The surface this binder covers has two main parts: an exposed β-strand, and beside it a group of helices rich in hydrophobic side chains, with loops bordering both. It belongs to a thioesterase from an unclassified member of the Flavobacteriales, possibly a single domain of that protein. The binder is a 68-residue miniprotein. Every structure here, and every gain, loss or tie, is a computed estimate rather than a measurement.

Target sequence: MFKFHLFLLAKLPSAFFAGVRLKSISDNACSSTIKHRWINQNPFGSIYFAVLAMSAELTTGTLVLQKIRNSKQPISMLVTQQKGTFLKKAKGKITFTCSDGKIIDNALQNTIASSEGQTFWMESVGKDEQNETVAIFNFEWSIKLKTQQTNNQIDI

Starting binder: DVAAAPTITLTRDGDDITGEFTPEKKSPDPDIPPFTPEELDAAIAAAVEMNRFWLSITEGDEDDPLDN

Modelled complex:
């Protein structure tokens, strides 16, 4: 956890200084936290949409990254679509949780076998301190086994 | 790179509201706050930045990989 936050600070300082933190990670589940602060609030007194989206995406992407690293294969990853559903104002501490880690396994096997890009959807649900859902995000992830012919090129 | 910005879709009660995000239009529901044009621009920028982060972290020991 500490090493991940150092890397987050170095490579994604906007999320780090907005207060986005990884809370927990297991083989197939990940959670993050974000607290309502005056620096990350919108004009209506709730957490800025982009900050919520980053917190949610981190829970999905960390699972994807973990699976890719365990495969020991050179695989790229990025988000191609994002859907947000908002149910109430995001105030206080919001915890985003994704439990969709198993969905990644099939796509990972397929891109390793075929070198073709694979897409899949993952969901992250944000809950407040009263355990009420404030937002639901869905991300379409794209992963692809990298080619050996273009060492300085990432297929995006 | 041009990690192309992800497509962003917003919904309310199952309805797509992405096109309702204009300065002249306000959400009437006080429990679902409206989005400003600035918030949408920030969300697009954040999505691109997140994709750069994911690409960077999968590249191994390069801290600042060159964009195409």
């Amino acid at each position: 956890m500490f090493k991940f936050h150092l890397f987050l600070l170095a490579k994604l300082p906007s999320a780090f200084f907005a207060g986005v933190r990884l809370k927990s990670i297991s083989d197939n589940a990940c959670s993050s936290t974000i607290k309502h602060r005056w620096i990350n609030q919108n004009p209506f007194g709730s957490i800025y949409f982009a900050v919520l989206a980053m917190s949610a995406e981190l829970t999905t992407g960390t699972l994807v990254l973990q699976k890719i690293r365990n495969s020991k294969q050179p695989i790229s990853m990025l988000v191609t679509q994002q859907k947000g559903t908002f149910l109430k104002k995001a105030k206080g501490k919001i915890t985003f949780t994704c439990s969709d880690g198993k969905i990644i396994d099939n796509a990972l096997q397929n891109t390793i076998a075929s070198s073709e890009g694979q897409t899949f959807w993952m969901e992250s649900v944000g809950k407040d301190e009263q355990n009420e859902t404030v937002a639901i995000f869905n991300f379409e992830w794209s992963i692809k086994l990298k080619t050996q012919q273009t060492n300085n090129q990432i297929d995006i | 790179d041009v990690a192309a910005a992800p497509t962003i879709t917003l919904t309310r009660d199952g309805d797509d509201i992405t096109g309702e995000f204009t300065p002249e239009k306000k959400s009437p529901d006080p429990d679902i706050p409206p989005f400003t044009p600035e918030e949408l621009d920030a969300a697009i920028a954040a999505a691109v930045e997140m994709n750069r982060f994911w690409l960077s972290i999968t590249e191994g020991d390069e801290d600042d990989p060159l964009d195409n």

In the starting model, the binder's first strand pairs with the target's strand at Thr80, Gln82 and Gly84. A binder loop covers target Phe49 and Phe86, and the binder's helix lays Met50, Phe53, Trp54 and Ile57 against the target's helices. Each round alters the best design so far, called the template, and is compared with it.

After Glu62Gln/Asp63Ser/Asn68Asp, the binder is predicted to match the template in affinity. None of these loop residues holds a persistent contact beforehand, and afterwards only Ser63 grazes target Phe7 and Arg69. Polar swaps so far toward the periphery probably matter little. The starting design remains the template.

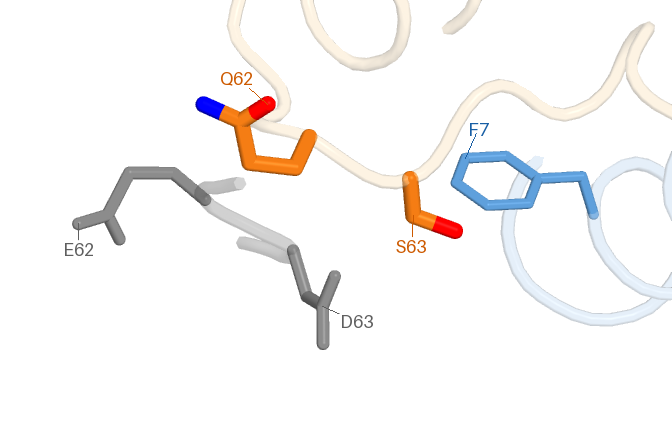
Asp63Ser and Glu62Gln near target Phe7, with the old binder overlaid on the new pose, old side chains in gray, new ones in orange and target residues in blue. The close-ups each come from a single predicted structure, whose polar contacts are dashed; the text counts only contacts that most of the models share.

All told, the Met50Tyr/Ile57Asp variant is expected to bind more weakly, and it yields no reliable model of the complex. In the template, Met50 lies against target Leu12, Met54 and Glu57, and Ile57 against target Phe7 and Leu65. A rigid ring may fit poorly where flexible methionine sits, and aspartate is costly to bury among hydrophobic groups. Either could be responsible.

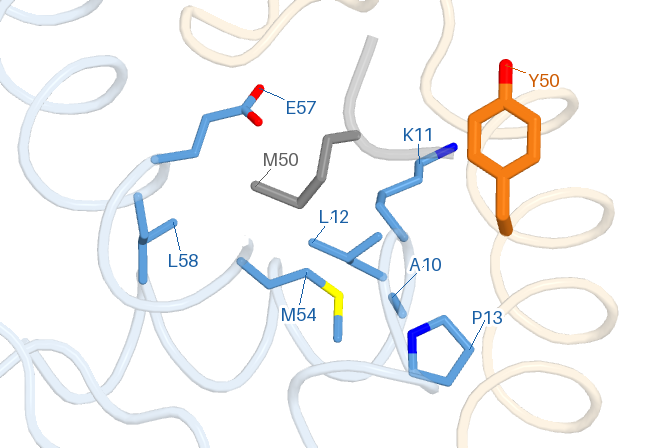
Met50Tyr overlaid on the earlier pose, among target Leu12, Met54, Glu57 and Leu58.

With Val2Leu/Asp63Ser in place, predicted binding stays level. Position 2 makes no lasting contact with either side chain, and Ser63 only brushes target Phe7. Extra hydrocarbon presumably earns nothing when it has no surface to cover, and the template is unchanged.

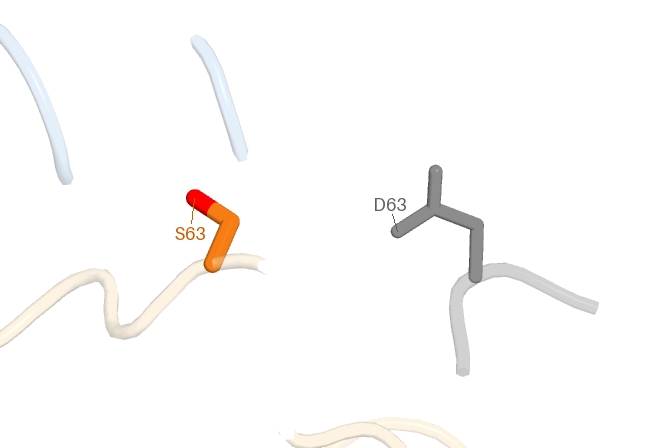
Asp63Ser, with the old binder overlaid on the new pose and no target residue near enough to draw.

When Asn51Asp is introduced into the template, predicted binding improves greatly. Asn51, on the binder's helix, touches target Leu78 and Val79 and hydrogen-bonds to the Val79 backbone. Asp51 gives this up and sits near target Glu57, a like charge, so its own contacts do not explain the gain.

The pose shifts, however. Binder Pro6 leaves target Val79 and Thr80 to pair with the backbone of Phe86, and binder Ile8 pairs with target Gly84, so the strand now runs the other way along the target. Losing the asparagine's hold may favor a better strand pairing. This variant becomes the template.

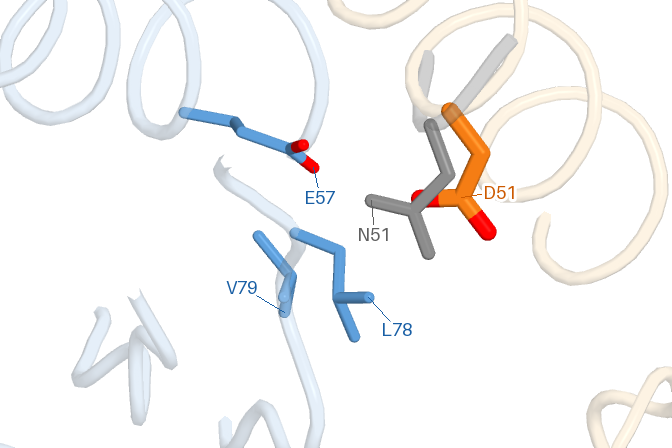
Asn51Asp with target Glu57, Leu78 and Val79.

After Ile8Ser/Asp51Tyr, the binder shows a large predicted loss in affinity, and its position on the target becomes uncertain. Ile8 pairs with target Gly84 and rests its side chain on Phe86, an aromatic ring that serine is too small and polar to cover. Tyrosine also replaces the aspartate that brought the new pose, so there are two plausible causes.

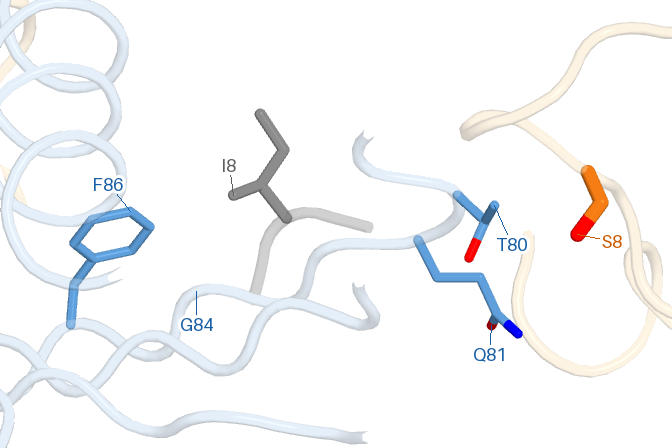
Ile8Ser overlaid on the earlier pose, near target Thr80, Gln81, Gly84 and Phe86.

The Phe35Pro/Glu49Ser/Pro65Lys variant is predicted to bind far more weakly, with no dependable pose. In the template, Phe35 meets target Phe49 and Phe86, and Pro65 meets target Phe4 and Phe7, whereas Glu49 only skims target Leu12 and Ser14. Disturbing both aromatic patches at once is a likely explanation.

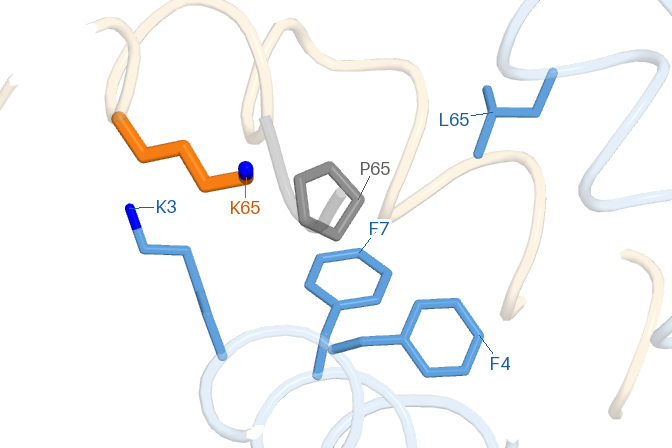
Pro65Lys overlaid on the earlier pose, beside target Lys3, Phe4, Phe7 and Leu65.

With Phe21Leu/Ile32Met/Ala42Val in place, predicted binding falls. Ile32 reaches target Phe49, Phe86, Leu87 and Lys88, while Met32 keeps Phe86 and Lys88 and trades the others for Lys89. Leu21 loses a faint contact with target Phe49, and Val42 retains only a faint one with Ala50. The loop may fit less snugly, although no single change can be blamed.

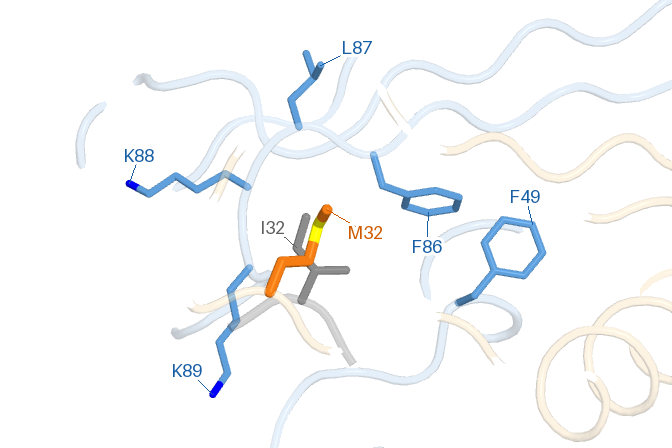
Ile32Met with target Phe49, Phe86, Leu87, Lys88 and Lys89.

When Thr11Ser/Ile57Arg/Glu62Gln is introduced, modelled binding weakens. Arg57 still lies along target Phe7 and Leu65, and its backbone hydrogen-bonds to target Arg69, but it also brings a positive charge close to that arginine. Ser11 and Gln62 make only glancing contacts, so repulsion is a reasonable suspect. Both charged replacements for Ile57 have now appeared in losing variants.

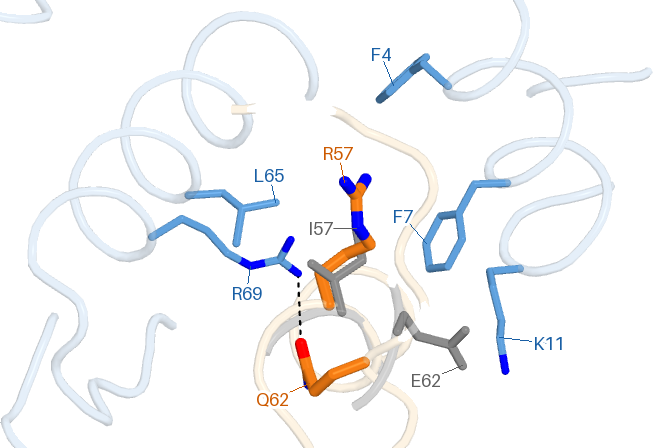
Ile57Arg and Glu62Gln near target Phe4, Phe7, Leu65 and Arg69.

After Thr11Ser/Trp54Phe/Glu62Tyr, the binder is expected to lose affinity relative to the template. Trp54 sits among target Leu58, Gly61, Thr62, Met77 and Trp141 and hydrogen-bonds to Glu57. Phenylalanine, smaller and lacking the ring NH, loses that bond and the Thr62 contact. Tyr62 gains target Phe7 and Ser11 stays marginal, so the loss probably stems from position 54, though Thr11Ser also appears in the previous loss.

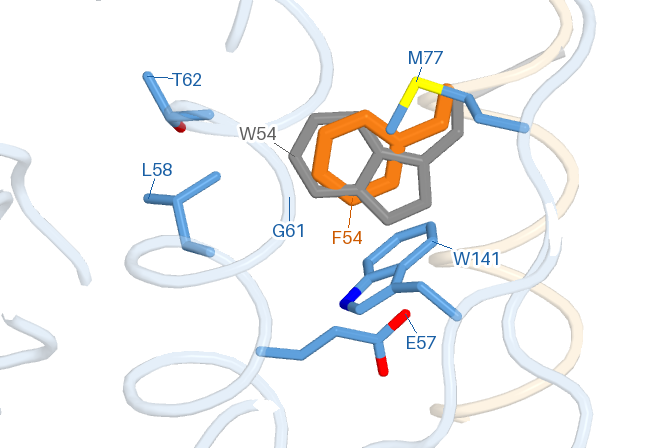
Trp54Phe with target Glu57, Leu58, Gly61, Thr62, Met77 and Trp141.

All told, the Pro28Val/Glu39Ala variant is predicted to bind more strongly. Valine keeps the proline's contact with target Leu87. Ala39 stays against target Ser46 and Phe49 but gives up the glutamate's contact with Ile47 and its hydrogen bonds to Ser46 and the Tyr48 backbone. Those bonds may not repay the cost of stripping water from a carboxylate, or valine may suit the loop better. Both changes enter the template.

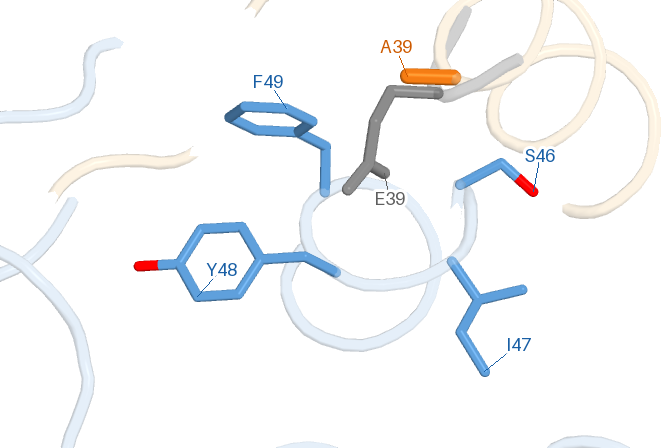
Glu39Ala with target Ser46, Ile47, Tyr48 and Phe49.

With Arg12Lys/Glu38Met/Glu59Asp in place, predicted binding falls sharply. Lys12 preserves the arginine's hydrogen bonds to the target backbone at Val79 and Thr80 but no longer covers Leu78. Met38 is out of contact, and Asp59 gains a salt bridge to target Lys146. Elsewhere, binder Ile8 and Ile32 slip off target Phe86 and Phe49, respectively, which may outweigh the new ion pair.

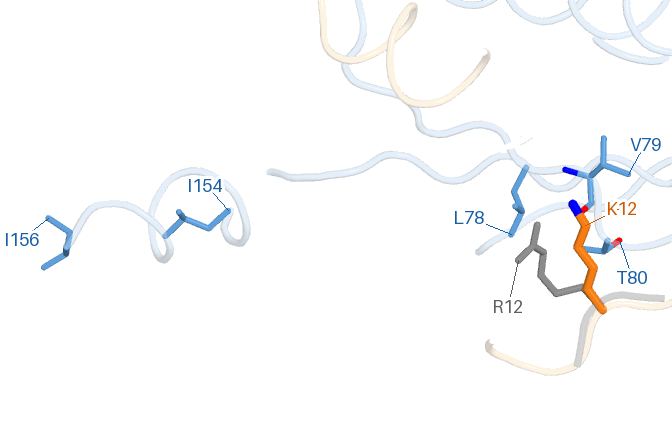
Arg12Lys near target Leu78, Val79 and Thr80.

When Glu38Ala alone is introduced, predicted binding is weakened. Both side chains only graze target Ser46, so the local contacts offer no explanation. The effect may be indirect, since binder Val28 loses target Leu87 and binder Pro33 loses target Lys89.

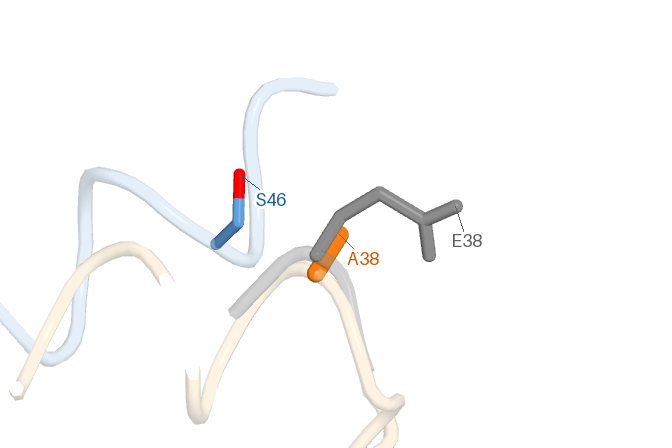
Glu38Ala beside target Ser46.

After Thr9Glu/Arg12Leu/Ile32Gln, the binder shows a steep drop in computed affinity. Glu9 forms a salt bridge with target Lys83, but Leu12 loses the arginine's hold on target Leu78, Val79 and Thr80. Polar Gln32 keeps only target Lys89, leaving both Phe49 and Phe86. The strand reverts toward its starting arrangement, with binder Pro6 back at target Val79 and Thr80, which supports the idea that the newer pairing matters.

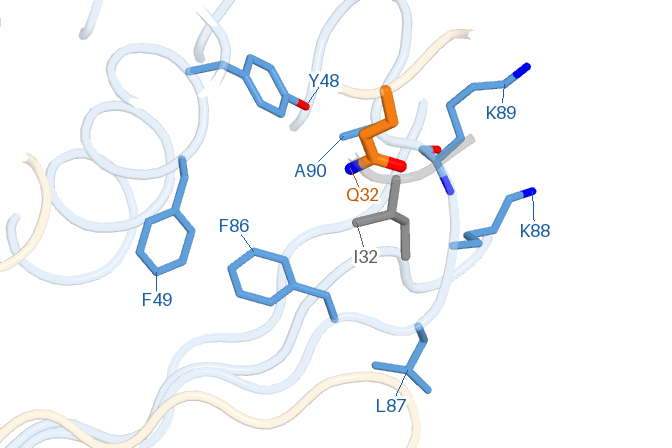
Ile32Gln near target Phe49, Phe86, Leu87, Lys88 and Lys89.

The Pro6Tyr/Pro33Asp/Asp64Glu variant is expected to bind much more weakly. Tyr6 keeps the backbone pairing with target Phe86 and leans on that residue, while binder Ile8 loses it. Asp33 exchanges the proline's contacts with target Tyr48 and Phe49 for contact with Phe44, hydrogen bonds to Asn42 and Ser46, and a salt bridge to Lys89. Glu64 is out of contact. The new polar bonds may be poor compensation for lost ring contacts and the stiffness of two prolines.

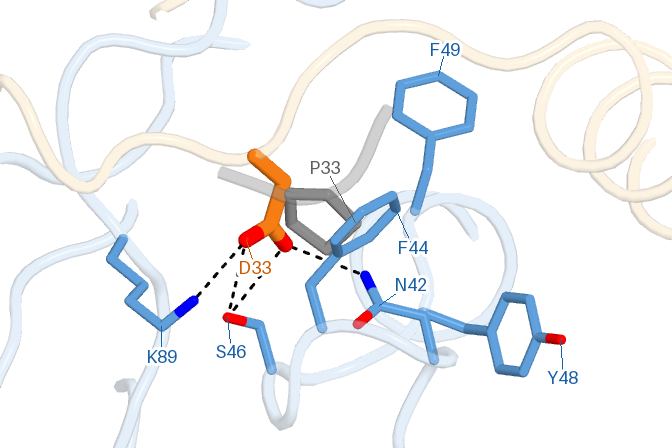
Pro33Asp among target Asn42, Phe44, Ser46, Tyr48, Phe49 and Lys89.

With Glu49Arg/Leu55Ile/Asp63Asn in place, predicted binding falls a long way, and no trustworthy pose emerges. The template's contacts say little about why: Glu49 just reaches target Leu12, Asp63 just reaches target Lys3, and Leu55 has no regular partner. Shifting the charge in the positive direction near target lysines could hurt, as could a β-branched residue in the helix.

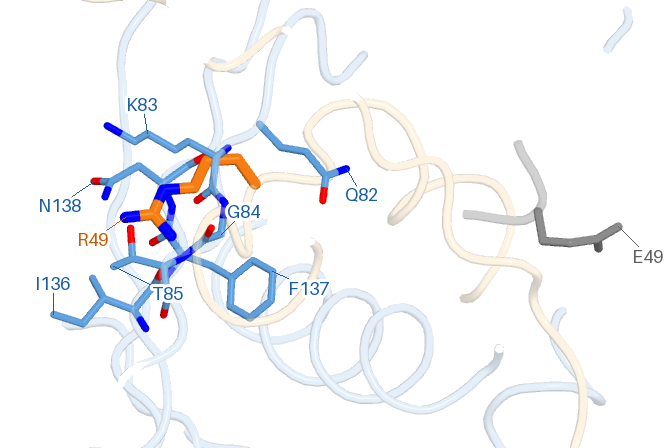
Glu49Arg overlaid on the earlier pose, with target Gln82, Lys83, Gly84 and Thr85.

When Asp1Met is introduced into the template, modelled binding weakens. Aspartate lightly touches target Leu87, methionine finds no stable partner, and binder Thr7 loses target Lys83. Such small differences leave the cause unclear.

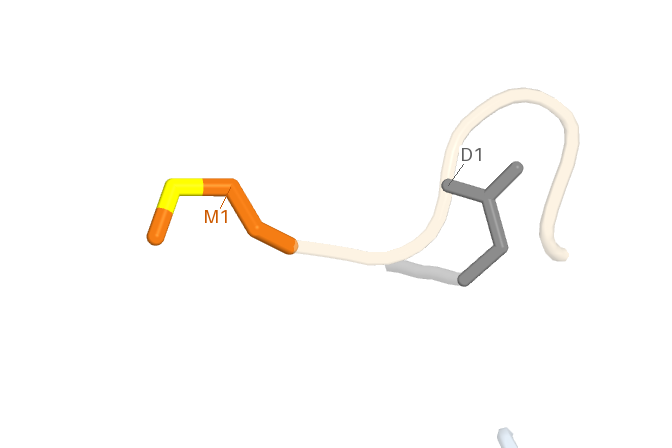
Asp1Met, with the old binder overlaid on the new pose and no target residue close enough to show.

After Asp1Ser/Ile32Leu/Glu38Ala, the binder shows a predicted gain in affinity. Ser1 and Ala38 remain marginal, like the residues they replace. Leu32 keeps target Phe86 and Lys88 while releasing Phe49, Leu87 and Lys89, and binder Glu49 gains a hydrogen bond to target Ser14. Since Glu38Ala is unfavorable alone, the benefit presumably comes from the other changes or from the combination. All three pass into the template.

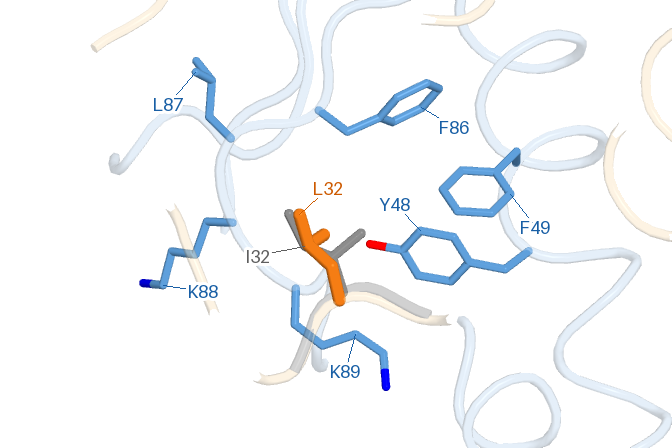
Ile32Leu near target Phe49, Phe86, Leu87, Lys88 and Lys89.

All told, the Leu10Asp/Glu49Met/Asp63Ser variant is predicted to bind far more weakly and cannot be placed with confidence. In the template, Leu10 pairs with and rests against target Gln82, Glu49 bonds to target Ser14, and Asp63 forms a salt bridge with target Lys3. Aspartate is a poor strand former, and the other changes remove charged partners. Asp63Ser is tolerated in the early rounds, but there it has no salt bridge to lose.

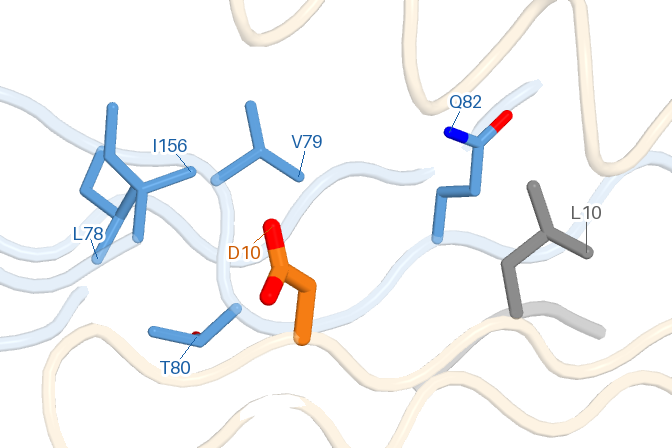
Leu10Asp overlaid on the earlier pose, near target Leu78, Val79, Thr80 and Gln82.

With Ala5Val in place, predicted binding falls markedly. Alanine lightly touches target Thr85, Phe86 and Leu87, whereas valine presses on Thr85 alone, and binder Val2 loses target Leu87. A branched side chain may crowd the start of the strand pairing, though the contacts hardly account for so large a loss.

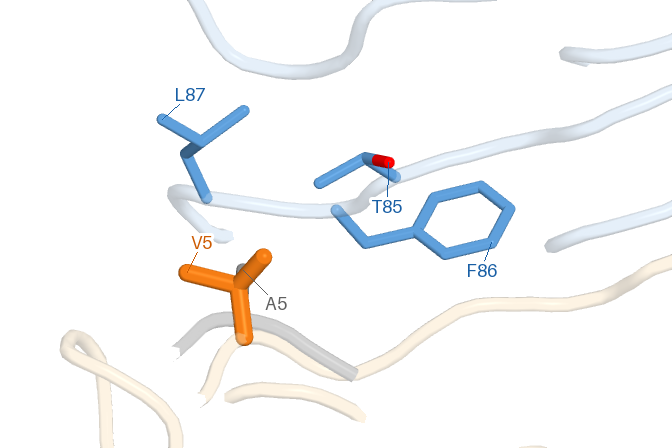
Ala5Val with target Thr85, Phe86 and Leu87.

The best design overall is therefore the template carrying Asp1Ser/Pro28Val/Ile32Leu/Glu38Ala/Glu39Ala/Asn51Asp. It is predicted to bind far more strongly than the starting design, with a confidently modelled interface.

Final binder: SVAAAPTITLTRDGDDITGEFTPEKKSVDPDLPPFTPAALDAAIAAAVEMDRFWLSITEGDEDDPLDN

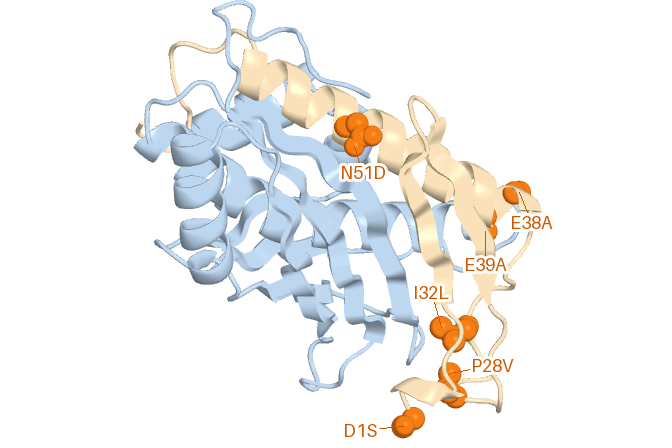
The final complex, with the target in pale blue, the binder in pale orange and side chains that differ from the start as orange spheres.

For this target, the predictions favor a binder strand whose Pro6, Ile8, Leu10 and Arg12 pair with target Phe86, Gly84, Gln82 and Thr80, respectively. That arrangement arrives with aspartate at binder position 51, and it does better with alanine than valine at position 5. Around target Phe49 and Phe86, the favored binder side chains are nonpolar: Ile8, Leu32, Pro33, Phe35 and Ala39.

Against the target's helices, the models favor flexible Met50, aromatic Phe53, a Trp54 that both fills space and bonds to target Glu57, and uncharged Ile57, with Pro65 covering target Phe4 and Phe7. At the rim, binder Glu49, Asp63 and Asp64 offer acidic partners to target Ser14, Lys3 and Arg69.

The predictions argue against putting charged or small polar groups in the hydrophobic positions, bringing positive charge near target Arg69, and trading nonpolar contact for a new salt bridge. Most of these preferences come from changes made in groups, so they are firmer for a patch than for any single residue.